Nanobody side chains at the surface of an orphan protein

How can a nanobody fit a surface where greasy side chains lie among charges, amides and exposed backbone? That was the problem posed by this target, an orphan protein whose binding site spanned helices, strands and loops.

The target sequence, possibly a single domain, was: MKKLSKVQLKQQTLVLNVADALEEQARAEIPGMLQCWFDVEYHLFPGSLLLCFQFENDQALKAAEPQLLKWQKRLSAAMVKKGVILKDMRKHLTFTLKGPED

The starting nanobody was: EVQVVESGGGLVQPGGSLRLSCAASGFTFGFVRISFAWYRQAPGNQHERVAIITDGGITSYRDSVKGRFTISRDNAKNTGYLQMNSLKSEDTAVYYCATVILRYGIVNPWSFYWGQGTQVTVSS

A model of the two together, with the target as the first chain:
Amino acid sequence: MKKLSKVQLKQQTLVLNVADALEEQARAEIPGMLQCWFDVEYHLFPGSLLLCFQFENDQALKAAEPQLLKWQKRLSAAMVKKGVILKDMRKHLTFTLKGPED
Amino acid sequence: EVQVVESGGGLVQPGGSLRLSCAASGFTFGFVRISFAWYRQAPGNQHERVAIITDGGITSYRDSVKGRFTISRDNAKNTGYLQMNSLKSEDTAVYYCATVILRYGIVNPWSFYWGQGTQVTVSS
Repeated sequence: MKKLSKVQLKQQTLVLNVADALEEQARAEIPGMLQCWFDVEYHLFPGSLLLCFQFENDQALKAAEPQLLKWQKRLSAAMVKKGVILKDMRKHLTFTLKGPED
Repeated sequence: EVQVVESGGGLVQPGGSLRLSCAASGFTFGFVRISFAWYRQAPGNQHERVAIITDGGITSYRDSVKGRFTISRDNAKNTGYLQMNSLKSEDTAVYYCATVILRYGIVNPWSFYWGQGTQVTVSS
């Protein structure tokens, strides 16, 4: 089990706060949205960041697909407020049926 | 380390009830977030997710069990439960608890723990 550096801990805390805020918004706006989880390799931050919106079933996911770009833009905006620029916002948020255990 | 122990399986007649438990223990670091999911596998089939309860208490169910199964959790005990009512023969399977744990301060904050499984058999 490898501990984070002080800088990496700050980056993880930043991502957790952004993910929590987006999860709250998405649960309120998107039917069938379950939770937001993320994957990141901190030595490649922020380019390696991927937020995943997990949906309860395929029907809910397909119904939400037209909103994907909107949520990618919201992530990018939230990260800019924290001083982080995502060069290609489309690669940092996706919709999935998979949980973090998959 | 972290251990996940399932219990509550057994043999029951159609229409009967069982309550599965998934106890998670062995946490050695600070604050964690825990989600519970129940999966099942019948012989010759792939695993399928039956129910999930998130750290925030949001639940979701497979269509075939909605209205019959209820997932819940006891945060003080770090235990998830699956109440299974109106059991049918097609519910026969080994049931596995997946415990998903988020920890602060480590490189990979997501950890996944599976129990050994508990057999549920619904037979007349």

No experimental affinity data stood behind this series; every structure and binding outcome was a prediction. Each step edited the best design so far and was compared with it.

The first step put leucine in place of Tyr104, a residue of the nanobody's CDR3 loop that rested on the target's Leu16. The variant was predicted to bind far more tightly than the start and became the best design so far. Leucine touched both Gln12 and Leu16 on the target helix, although contacts elsewhere with target Met1, Leu97 and Pro100 disappeared. A compact, branched hydrocarbon probably fitted this helix face better than a long aromatic side chain.

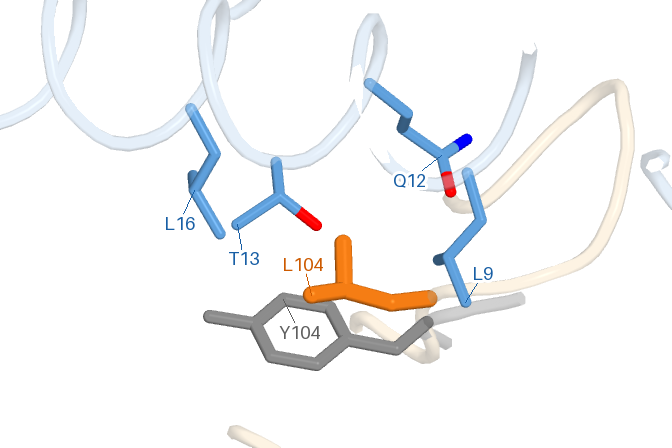
Leucine in place of Tyr104, with the old side chain gray, the new one orange, and target Leu9, Gln12, Thr13 and Leu16 blue. Each close-up shows one of several predicted models, with close polar atoms joined by dashes; the text follows the consensus of the predictions, so the two can differ.

Next came leucine in place of Ile106, which lay against target Met1 and hydrogen-bonded through its backbone to target Gln12. With this edit, the nanobody ranked above the best design so far in predicted binding, and the leucine was kept. Both contacts remained, while the binder's Ile52 lost touch with target Leu34. The contacts did not explain the gain, though moving the branch away from the backbone may have eased the loop's shape.

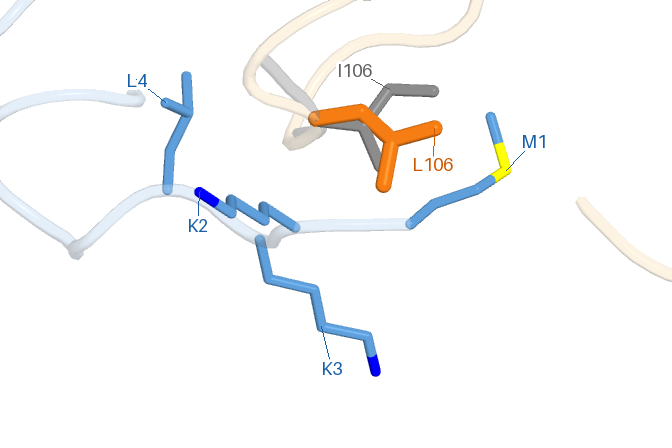
Leucine in place of Ile106, beside target Met1, Lys2, Lys3 and Leu4.

Lysine was then tried in place of Trp110, which nestled against the target's Trp37, Phe38 and Pro100 and hydrogen-bonded to the Phe38 backbone. Predicted binding worsened sharply, so tryptophan stayed. Lysine still reached Pro100 and formed a salt bridge with target Asp39, but the aromatic contacts and hydrogen bond vanished, and the binder's Leu102 left target Leu16. An ion pair apparently could not replace a broad ring that both buried surface and donated a hydrogen bond.

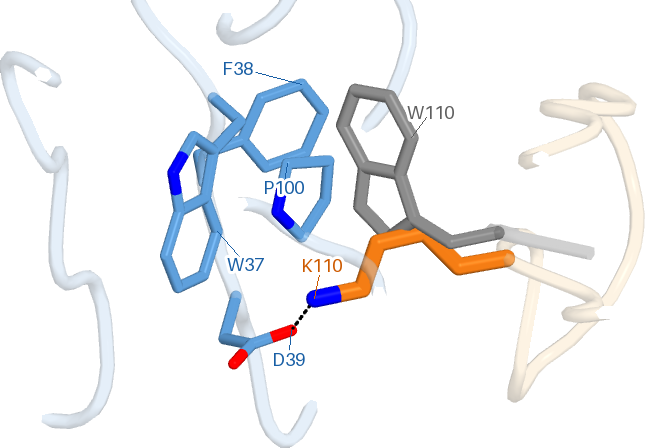
Lysine in place of Trp110, near target Trp37, Phe38, Asp39 and Pro100.

The following step put phenylalanine in place of Leu102, which touched target Leu16 and Phe38. Set against the best design so far, this variant ranked about equally for predicted binding, and leucine was retained. The ring reached the same partners, while binder Ile52 regained target Leu34 and binder Trp110 stopped packing against Phe38. This hydrophobic patch seemed to accept a larger group without rewarding it.

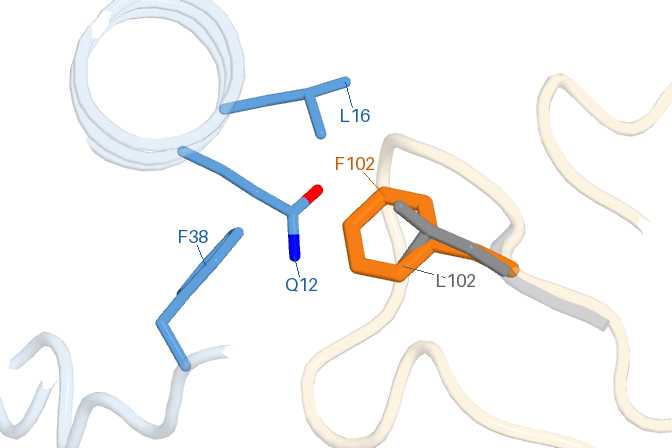
Phenylalanine in place of Leu102, with target Gln12, Leu16 and Phe38.

Then came proline in place of Val107, which leaned on target Lys2 and Leu4 and shared a backbone-to-backbone hydrogen bond with Lys2. The prediction was a looser binder, and the edit was dropped. Only the Leu4 contact survived. Proline has no backbone amide hydrogen to donate, which probably broke the pairing with the target's N-terminal segment.

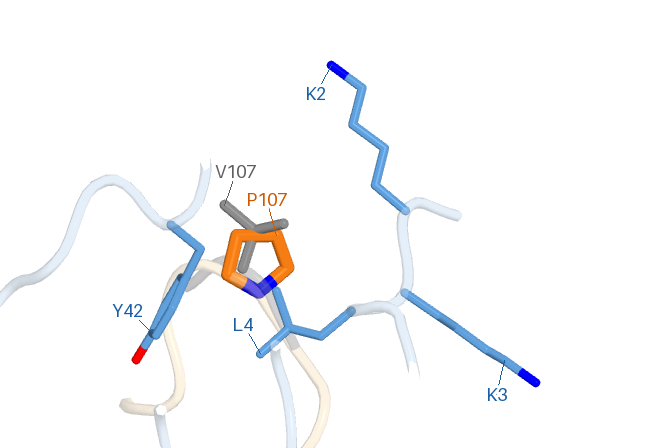
Proline in place of Val107, beside target Lys2, Lys3, Leu4 and Tyr42.

Two edits arrived together: glycine in place of Ile58 in CDR2, and lysine in place of Phe112 in CDR3. The isoleucine had contacted target Arg27 and Leu34, and the phenylalanine target Glu101. With this pair, the nanobody ranked above the best design so far in computed binding, and both were carried forward.

Glycine hardly reached the target, but the binder's Thr54 now hydrogen-bonded to the Leu34 backbone, and its Gly57 backbone to Arg27, while its Ser60 lost a bond to target Glu56. Lysine lay against Glu101, as binder Trp110 now did too. Removing bulk may have let CDR2 settle closer, and a positive charge may have suited the target's acidic tail, but neither edit was tested alone.

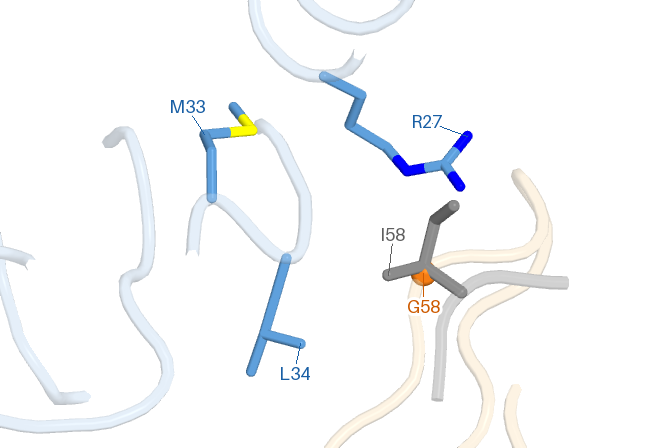
Glycine in place of Ile58, near target Arg27, Met33 and Leu34.

Proline was next put in place of Leu102, the residue spanning target Leu16 and Phe38. Modelled binding worsened greatly, and leucine stayed. Proline made no lasting target contact, and binder Gly57 lost its bond to target Arg27, although binder Lys112 gained one to the target's Glu101 backbone. The short ring probably left the patch uncovered and may also have distorted CDR3.

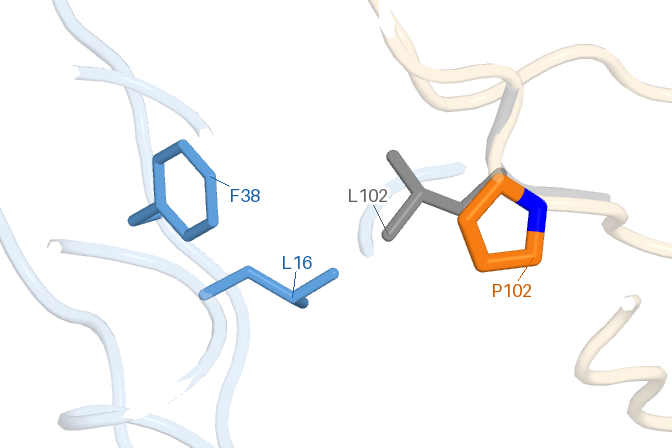
Proline in place of Leu102, with target Leu16 and Phe38.

Another step combined aspartate in place of Leu102 with glutamine in place of Leu104. Between them, these leucines covered target Gln12, Leu16 and Phe38. Compared with the best design so far, the variant ranked far lower for predicted binding and was set aside. It could not be placed reliably on the target, so its contacts were unknown. Burying polar groups against a greasy patch was plausibly costly, though each edit's share remained unclear.

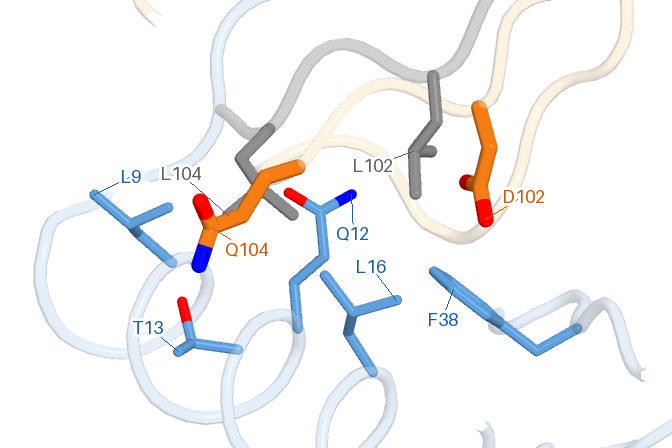
Aspartate in place of Leu102 and glutamine in place of Leu104, overlaid on the earlier design's pose beside target Leu9, Gln12, Thr13, Leu16 and Phe38.

In CDR2, methionine went in place of Gly58 and valine in place of Thr59. The glycine had only grazed target Arg27 and Leu34, and the threonine target Leu34 and Glu56. This nanobody was expected to bind more loosely, and neither edit was kept. Methionine packed against Arg27 and Leu34, and valine brushed Leu34, but the hydrogen bonds from binder Thr54 and Gly57 disappeared, as did the contact between binder Leu102 and target Phe38. Bulk at position 58 may have held CDR2 away, although valine could have contributed.

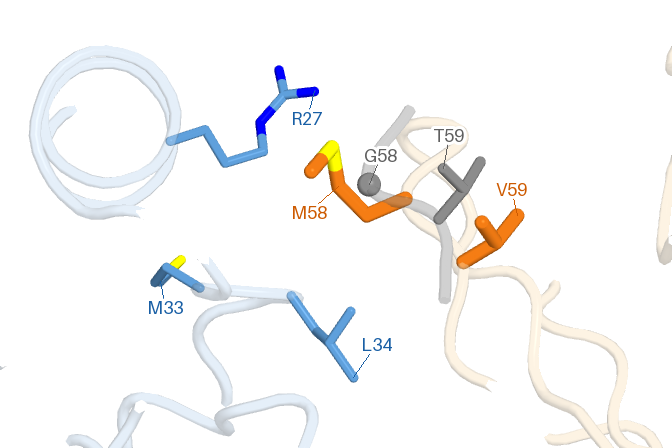
Methionine in place of Gly58 and valine in place of Thr59, near target Arg27, Met33 and Leu34.

Serine then went in place of Asp55, a CDR2 residue without a persistent target partner. With serine, the nanobody ranked alongside the best design so far in predicted binding, and aspartate remained. Serine found no partner either, which probably explained the indifference. Elsewhere, target Phe38 exchanged its contact with binder Leu102 for one with binder Pro109.

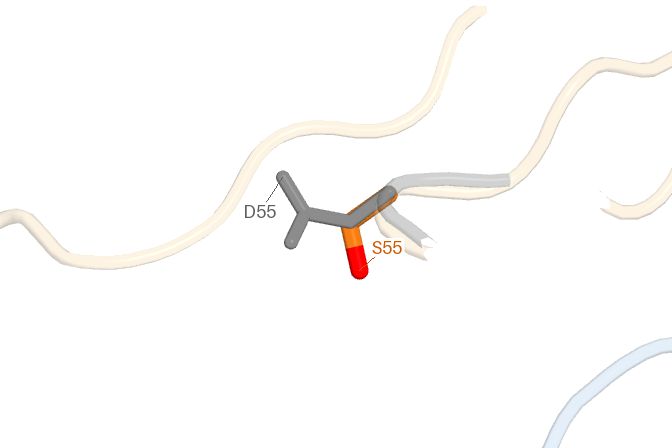
Serine in place of Asp55, with no target residue close enough to be drawn.

The next step paired aspartate in place of Leu104 with valine in place of Leu106. The first leucine sat on target Gln12 and Leu16, while the second touched target Met1 and bonded through its backbone to Gln12. Computed binding fell steeply, so both leucines stayed. Aspartate merely skimmed Gln12, and valine kept Met1 but lost the hydrogen bond. A charge beside the hydrophobic helix face was a plausible cause, though valine also restored the near-backbone branching of the earlier isoleucine.

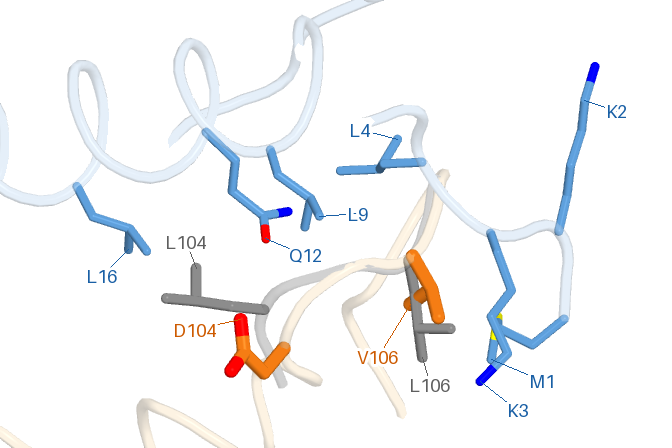
Aspartate in place of Leu104 and valine in place of Leu106, with target Met1, Lys2, Lys3, Leu4, Leu9, Gln12 and Leu16.

Tyrosine in place of Gly58 was then combined with arginine in place of Gly105. The first glycine lightly touched target Arg27 and Leu34, while the second made backbone hydrogen bonds to target Leu4 and Gln12. Against the best design so far, the variant ranked much lower for modelled binding and was discarded. Arginine kept those bonds and reached target Leu9. Tyrosine rested on Arg27, but the binder's Thr54, Gly56 and Gly57 lost their hydrogen bonds to the target. Crowding at either site could have been responsible.

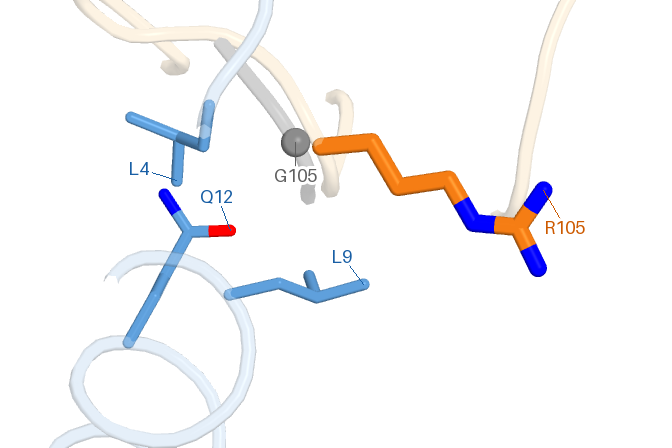
Arginine in place of Gly105, beside target Leu4, Leu9 and Gln12.

Arginine was also tried in place of Thr59, which scarcely met target Leu34 and Glu56. Predicted affinity was on par with the best design so far, and threonine stayed. Arginine made the same glancing contacts and no salt bridge with Glu56, suggesting a position too peripheral to matter much.

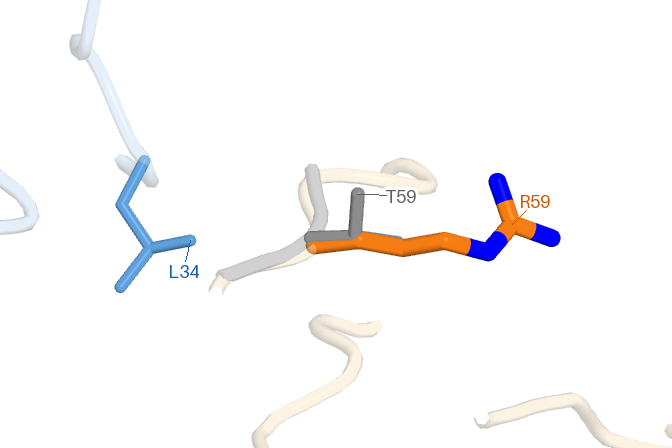
Arginine in place of Thr59, near target Leu34.

Then tyrosine went in place of Gly105, whose backbone bonded to target Leu4 and Gln12. With this edit, the nanobody ranked far below the best design so far in predicted binding, so glycine remained. Tyrosine preserved both bonds and touched target Leu9, but binder Leu102 came away from target Leu16 and Phe38, and binder Thr54 lost its bond to target Leu34. Accommodating the ring seemed to shift the nanobody off its other contacts.

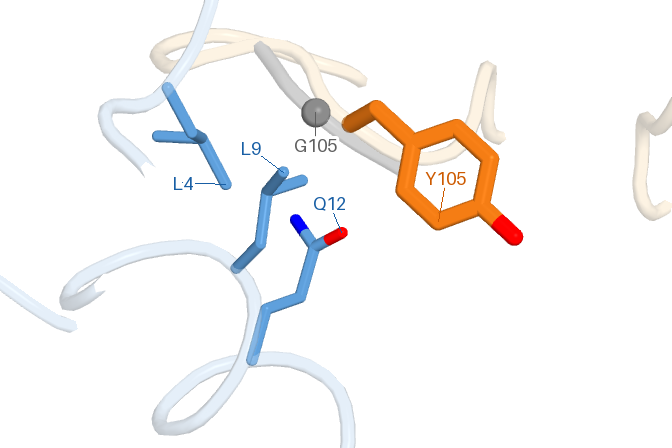
Tyrosine in place of Gly105, with target Leu4, Leu9 and Gln12.

Alanine followed in place of Gly105, the same backbone partner of target Leu4 and Gln12. Predicted binding held, and the edit was not adopted. Alanine kept both bonds and reached target Leu9 without disturbing other contacts. There appeared to be room for a methyl group, which pointed to size as tyrosine's difficulty.

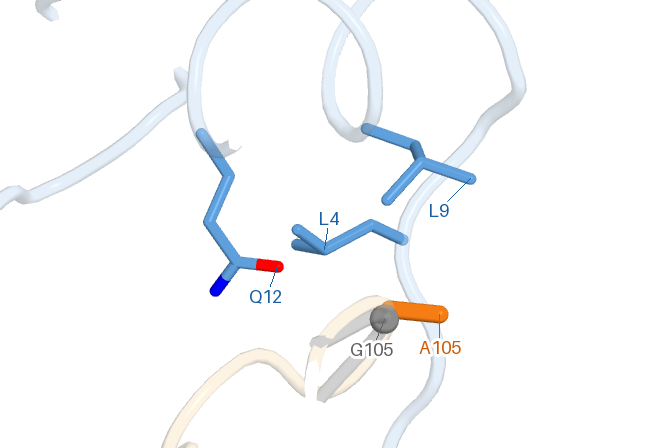
Alanine in place of Gly105, beside target Leu4, Leu9 and Gln12.

A further step put phenylalanine in place of Thr59, at the fringe of target Leu34 and Glu56, and tyrosine in place of Leu106, which engaged target Met1 and Gln12. Beside the best design so far, the variant ranked about equally for computed binding, and neither edit was retained. Phenylalanine stayed peripheral, while tyrosine kept leucine's contacts and added target Lys3. Both sites seemed to tolerate rings, although opposing effects could have cancelled.

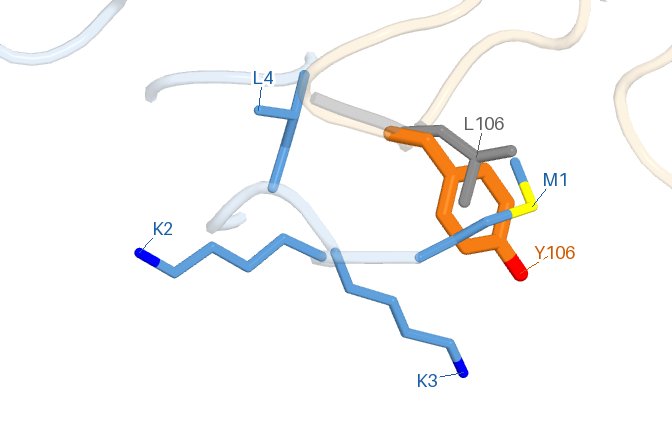
Tyrosine in place of Leu106, near target Met1, Lys2, Lys3 and Leu4.

The best design overall carried glycine in place of Ile58, leucine in place of both Tyr104 and Ile106, and lysine in place of Phe112. It ranked far above the start in predicted binding, and its interface was modelled with confidence.

Its sequence was: EVQVVESGGGLVQPGGSLRLSCAASGFTFGFVRISFAWYRQAPGNQHERVAIITDGGGTSYRDSVKGRFTISRDNAKNTGYLQMNSLKSEDTAVYYCATVILRLGLVNPWSKYWGQGTQVTVSS

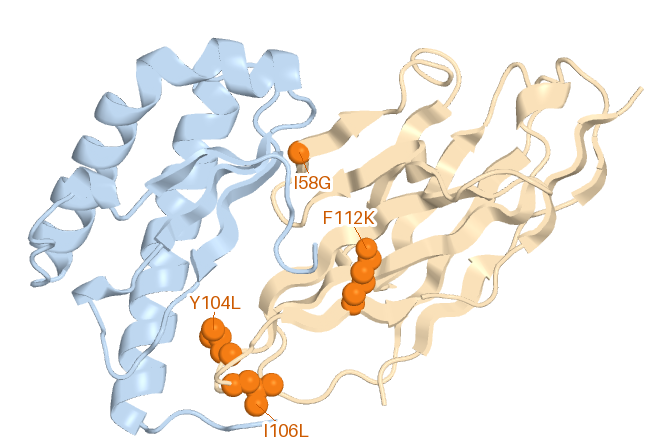
The whole final complex, with the target pale blue, the binder pale orange, and side chains differing from the start as orange spheres.

What, then, did this target want? The predictions favored a largely hydrophobic CDR3, with leucine at 104 against target Gln12 and Leu16, leucine or phenylalanine at 102 across target Leu16 and Phe38, and tryptophan at 110 against target Trp37, Phe38 and Pro100. Along the target's N-terminus, they favored intact backbone pairing, with glycine or alanine at binder position 105, leucine or perhaps tyrosine at 106, and valine at 107.

Glycine at binder position 58, which accompanied CDR2 hydrogen bonds to target Arg27 and Leu34, was favored jointly with lysine at 112. The binder's Arg33 kept its salt bridge to target Asp20 but was never varied, while positions 55 and 59 appeared permissive. The predictions argued against proline at 102 or 107, lysine at 110 and bulk at 105, and, less certainly because those edits came in pairs, against polar residues at 102 and 104 and large side chains at 58.